Client: The target is a LUD domain-containing protein from the Terrabacteria group.

Target sequence: MNDVHDQFTAAAELAGSRVHRLPGWTEVAELALDLATDGHVVVGPTLAGTHKAFADALGNRVRVPVSGSPAEVADAPVGVMHCPLAVVETGSTLVSEHMLGDRLVSMLSRTLLQIVASSALVASLDDVGEWLSAQQGAGYWALVTGPSRTADIERSLTIGVQGPQENHVILLEGT

Starting minibinder: DYITLVLRNSIPEEDREAFEKFYKDAERLVKQFGPKVVKKEFKVEYDPKEKRYLLIYELVIKN

The two are predicted to dock like this:
């Protein structure tokens, strides 16, 4: 018997992502720090602003890019972003790239952790369209499916190639 | 106000079905927004190291 979380996981893994089910933000912080080994964890400014306790839990290892300089992301092994939705039919995640710091994390992180509430799974791209129609004001959104090409940071910046070498989707169960 | 949506998918070079599905899915969103779509652009880039296509479909929507 497959529930919607199993269906999303199957689609996302087929697309090349890894999927984790974690109970809360403490476990997300632990995973991010483990994957970063001794390096920093870059956190998108939207996530840092809306989930300050998570950013605080990373302590002195956290970096939040604010300047729009790729150097703020280039030396960090792990980036973390919040996704308001994930799509079951495609295994995709929706991220805001409206703030330049968020765009840099999404584009340039070698390993990207995309955090989505397990309650924010939607069935189809039609649901994404409806969600976007309800948003106020200007926005810049990316719908990301799987990892992208190599983590050659200079090439990515020059030719506009986007996406991580490793993509992890975290289904956060306690939300 | 304008909303930009960029769909990005990386697929193995031999996976023609995934390529066609990506395009069809993006065009489904275009139809859903209808006349509010003011720009659309489809780009394909190839990564010879990973032997994958990077598919990028950009929509600009007047909200």

Consultant: Every structure and outcome here is a model's prediction, plausible but not confirmed by measurement.

Client: What does N9Q/S10T/Q32F do?

Consultant: It gives a better predicted binder and becomes the working design. On the binder's helix, Phe32 gives up glutamine's hydrogen bond to target Asp126 but lies across Asp126, Gly129 and Glu130, where glycine probably leaves room for a ring. On the binder's first strand, Thr10 gains a hydrogen bond to the backbone of target Pro147, while Gln9 still meets target Thr145. No mutation can be credited alone.

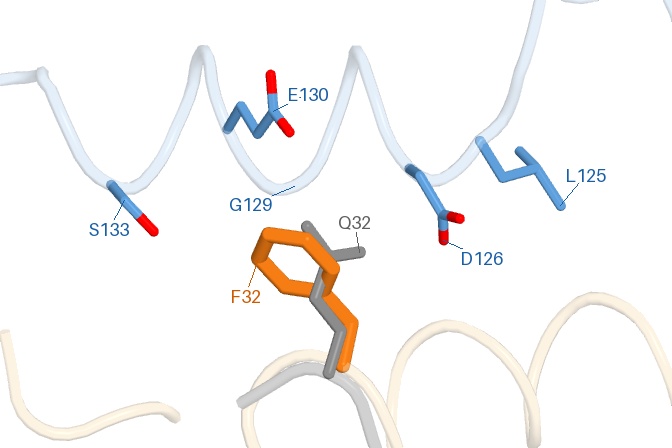
Q32F, with the old side chain gray, the new orange, and target residues including Asp126, Gly129 and Glu130 blue. The close-ups each come from a single predicted structure, whose polar contacts are dashed; some don't hold up in repeat predictions, and the text doesn't count them.

Client: And R8P/E45D/N63Y?

Consultant: That is a poorer predicted binder. Binder Arg8 forms a salt bridge with target Glu97, a hydrogen bond with Ser106, and backbone bonds with Leu143 and Thr145. Proline, lacking both charge and a backbone NH, loses them all, which probably outweighs binder Asp45's new salt bridge to target Arg155.

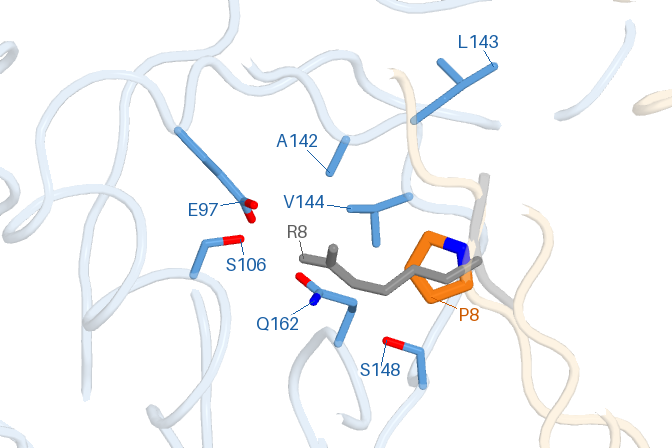
R8P beside target Glu97, Ser106 and Leu143.

Client: What about D1S/R28H/L54N?

Consultant: A better predicted binder results, so these mutations join the working design. Binder His28 trades salt bridges with target Glu89 and Asp126 for a hydrogen bond to Asp126. Binder Ser1 adds contact with target Ala138, and Asn54, on the third strand, settles against target Arg149. Binder Thr10 and Glu45 also gain bonds to that target loop, which may contribute.

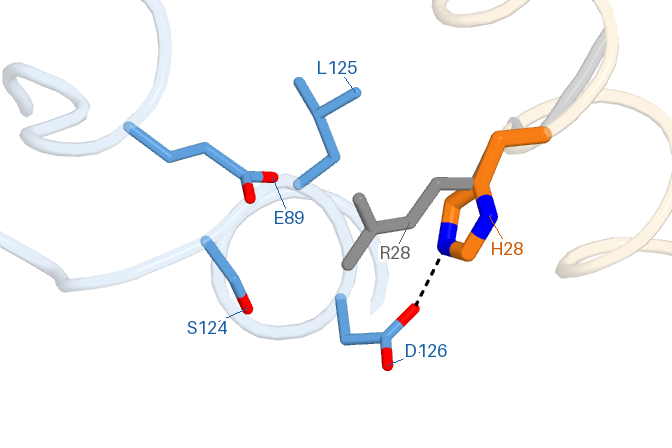
R28H beside target Glu89, Leu125 and Asp126.

Client: How does S1A/R8N/F32R fare?

Consultant: It is a much poorer predicted binder. Binder Asn8 keeps the backbone pairing but loses target Glu97, Ser106 and Met107, suggesting that arginine's side chain matters in itself. Binder Arg32 also loses the ring's contact with target Glu130.

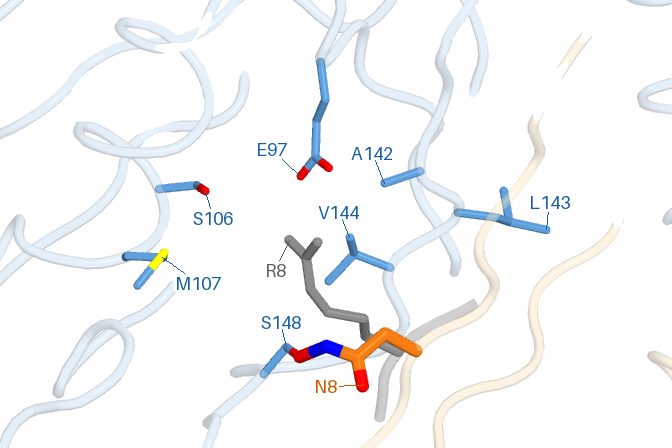
R8N with target Glu97, Ser106 and Met107.

Client: And L7W/R8L/E45Q?

Consultant: This makes a poorer predicted binder. Binder Trp7 reaches target Leu125, but binder His28 and Leu29 let go of it. Meanwhile, leucine at position 8 cannot supply arginine's polar bonds to target Glu97 and Ser106.

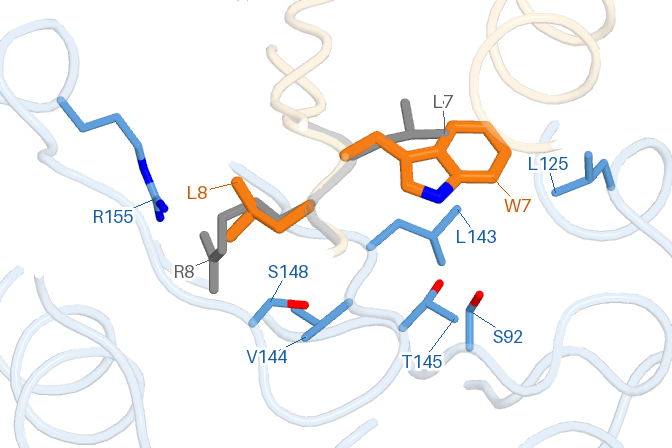
L7W/R8L near target Leu125, Leu143 and Thr145.

Client: What happens with L5F/Q9Y/N54S?

Consultant: The design is a far poorer predicted binder. Binder Phe5 adds target Val128 and Leu143 to its neighbours, yet binder Leu29 loses target Leu125 and Arg8 loses target Ser106. The larger ring may disturb the fit, though binder Ser54 also largely withdraws from target Arg149.

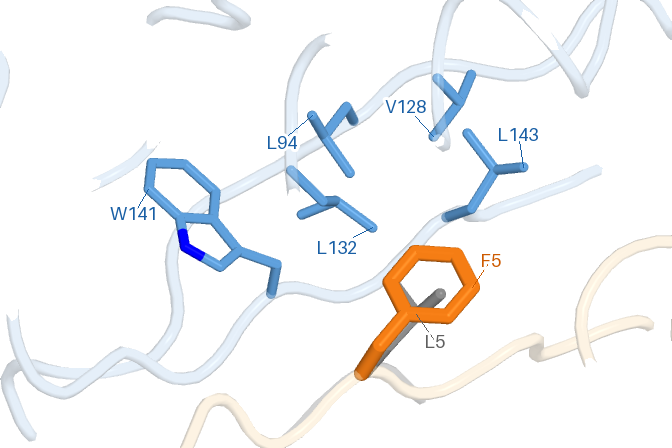
L5F among target Val128, Leu132, Trp141 and Leu143.

Client: And I3V/Q9F/R52K?

Consultant: It is a poorer predicted binder. The mutated positions' own contacts hardly change and don't explain why. Elsewhere, binder Arg8 and Thr10 lose their hydrogen bonds to target Ser106 and Arg149.

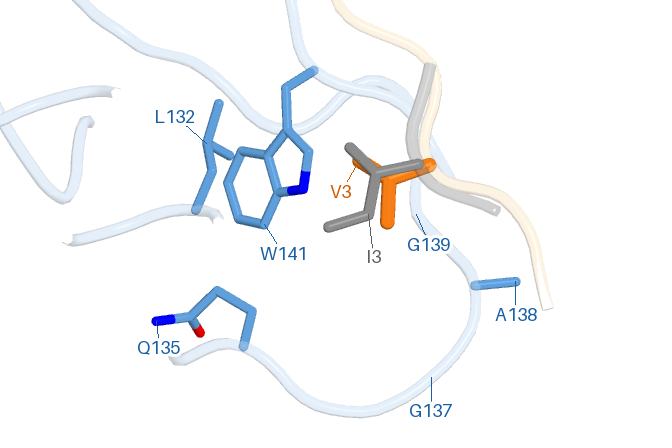
I3V near target Gly137, Gly139 and Trp141.

Client: What does Y2Q/L5V/L29N give?

Consultant: A much poorer predicted binder. Binder Gln2 preserves the backbone pairing, but the shorter Val5 no longer reaches target Trp141, and polar Asn29 only grazes target Leu125. Thinner hydrophobic packing is a likely cause.

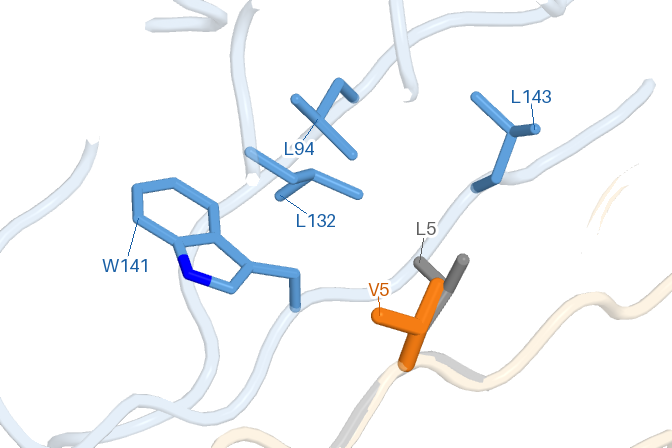
L5V among target Leu132, Trp141 and Leu143.

Client: How about I3V/F33Q/N54I?

Consultant: This one is a poorer predicted binder. On the binder's helix, Gln33 gains a hydrogen bond to target Ser133 but sacrifices phenylalanine's hydrophobic contact with Leu132. Binder Ile54 also loses target Arg149, so either loss could matter.

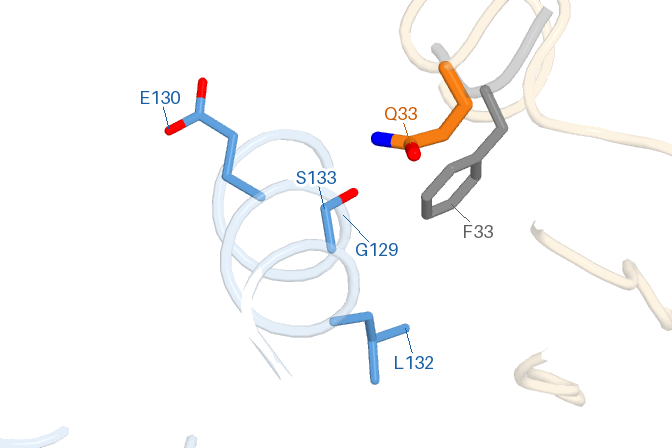
F33Q beside target Gly129, Leu132 and Ser133.

Client: And D47S/N54W/I56S?

Consultant: Predicted binding is about the same, so the working design stays. Binder Trp54 spreads over target Arg149, Thr150, Ala151 and Val161, but binder Glu45 loses contacts there, perhaps cancelling the gain. The serines replace residues that scarcely meet the target.

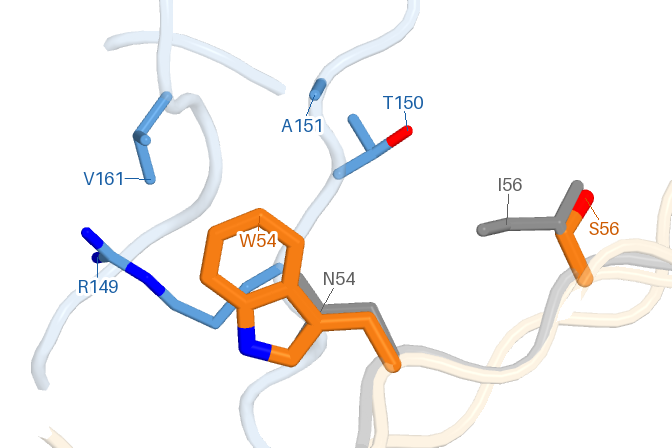
N54W/I56S near target Arg149, Thr150, Ala151 and Val161.

Client: What about D25N/L29F/E45V?

Consultant: It is neither a better nor a poorer predicted binder. Binder Asn25 and Phe29 both retain target Leu125, and the ring adds Val128 and Leu143. That may offset binder Val45's inability to hydrogen-bond with target Thr150 and Ala151.

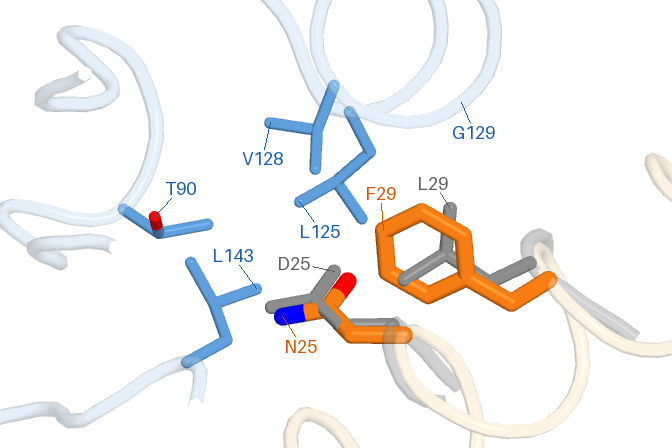
D25N/L29F near target Leu125, Val128 and Leu143.

Client: And Q9N/F33D/D47N?

Consultant: The result is a far poorer predicted binder. Binder Asp33 leaves the interface, plausibly because a charge suits target Leu132 badly, and binder Asn9 loses target Thr145. The whole binder shifts, breaking its Arg8 bonds to target Ser106 and Leu143.

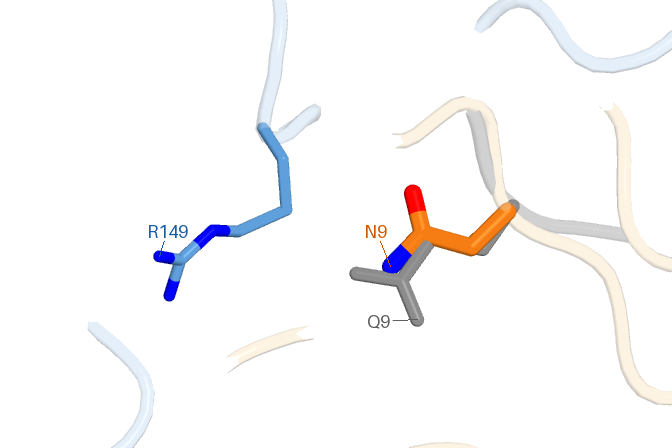
Q9N near target Arg149, with the old binder laid onto the new pose.

Client: What does E45V/R52E/V60I change?

Consultant: It leaves predicted binding essentially level. On the binder's second strand, Val45 drops glutamate's hydrogen bonds, while Glu52 gains a possibly compensating salt bridge to target Arg149. Binder Ile60 stays off the interface.

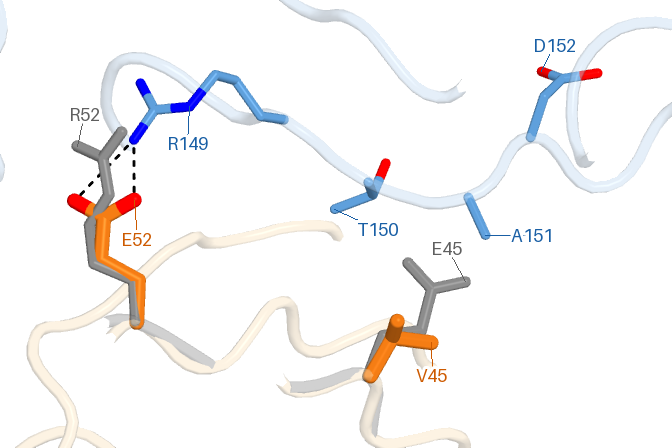
E45V/R52E beside target Arg149, Thr150 and Ala151.

Client: And S1T/L7M/E45K?

Consultant: That is a comparable predicted binder. Binder Met7 rests on target Leu143 as leucine does, while Thr1 loosens its contact. Binder Lys45 makes no lasting contact, suggesting that glutamate's bonds there are dispensable.

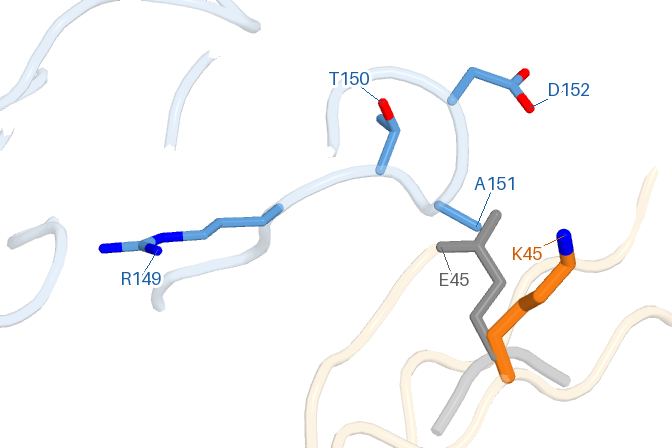
E45K near target Thr150, Ala151 and Asp152.

Client: How does L29F/F33S/E45R do?

Consultant: It comes out a poorer predicted binder. Binder Ser33 and Arg45 both disengage from the target. Since other designs tolerate binder Phe29 and the loss of Glu45, removing Phe33 from target Gly129 and Leu132 is the likeliest cause, though it isn't isolated.

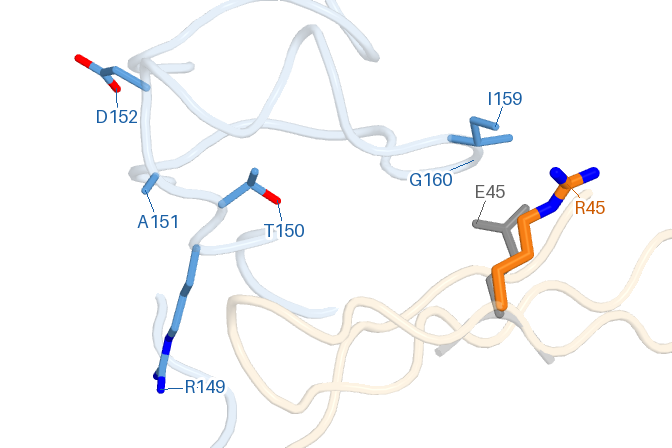
E45R near target Arg149, Thr150 and Ala151.

Client: And K21Q/E45V/R52E?

Consultant: Predicted binding is roughly unchanged. Binder Glu52 again pairs with target Arg149 as position 45 loses its bonds. Binder Gln21 removes only a glancing contact with target Glu89 and Thr90.

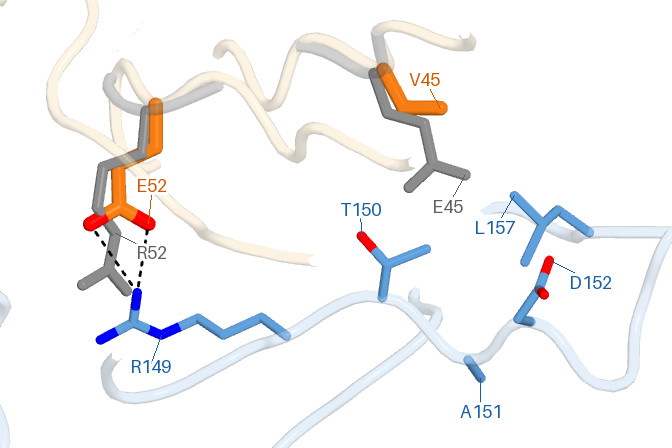
E45V/R52E with target Arg149, Thr150 and Asp152.

Client: Which design is best overall?

Consultant: The working design carrying N9Q/S10T/Q32F and D1S/R28H/L54N. It is a far better predicted binder than the start, with a confidently modelled interface.

Its sequence: SYITLVLRQTIPEEDREAFEKFYKDAEHLVKFFGPKVVKKEFKVEYDPKEKRYNLIYELVIKN

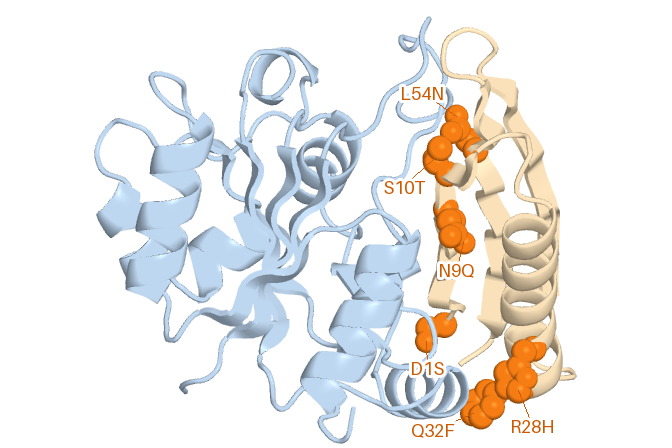
The final complex, with the target pale blue, the binder pale orange and side chains differing from the start as orange spheres.

Client: What does this target want from a binder?

Consultant: The predictions favor a first strand that pairs its backbone with target Gly139, Trp141, Leu143 and Thr145. Mutations come in groups, so individual preferences are inferred. That binder strand appears to need a medium hydrophobic side chain at Leu5, leucine or methionine at position 7, and the long, positive Arg8 to reach target Glu97 and Ser106. The best design follows these with polar Gln9 and Thr10.

On the binder's helix, the predictions favor aromatic Phe32 and Phe33 around target Gly129, with binder His28 and a hydrophobic residue 29 against target Leu125. Binder positions 45, 52 and 54, near the target's Arg149 loop, seem more forgiving.

They argue against replacing binder Arg8, making position 33 polar, or enlarging or shrinking Leu5, and designs with an aromatic residue 9 also fare poorly. Extra contact from a bulky side chain seems to help little when it costs neighbouring residues theirs.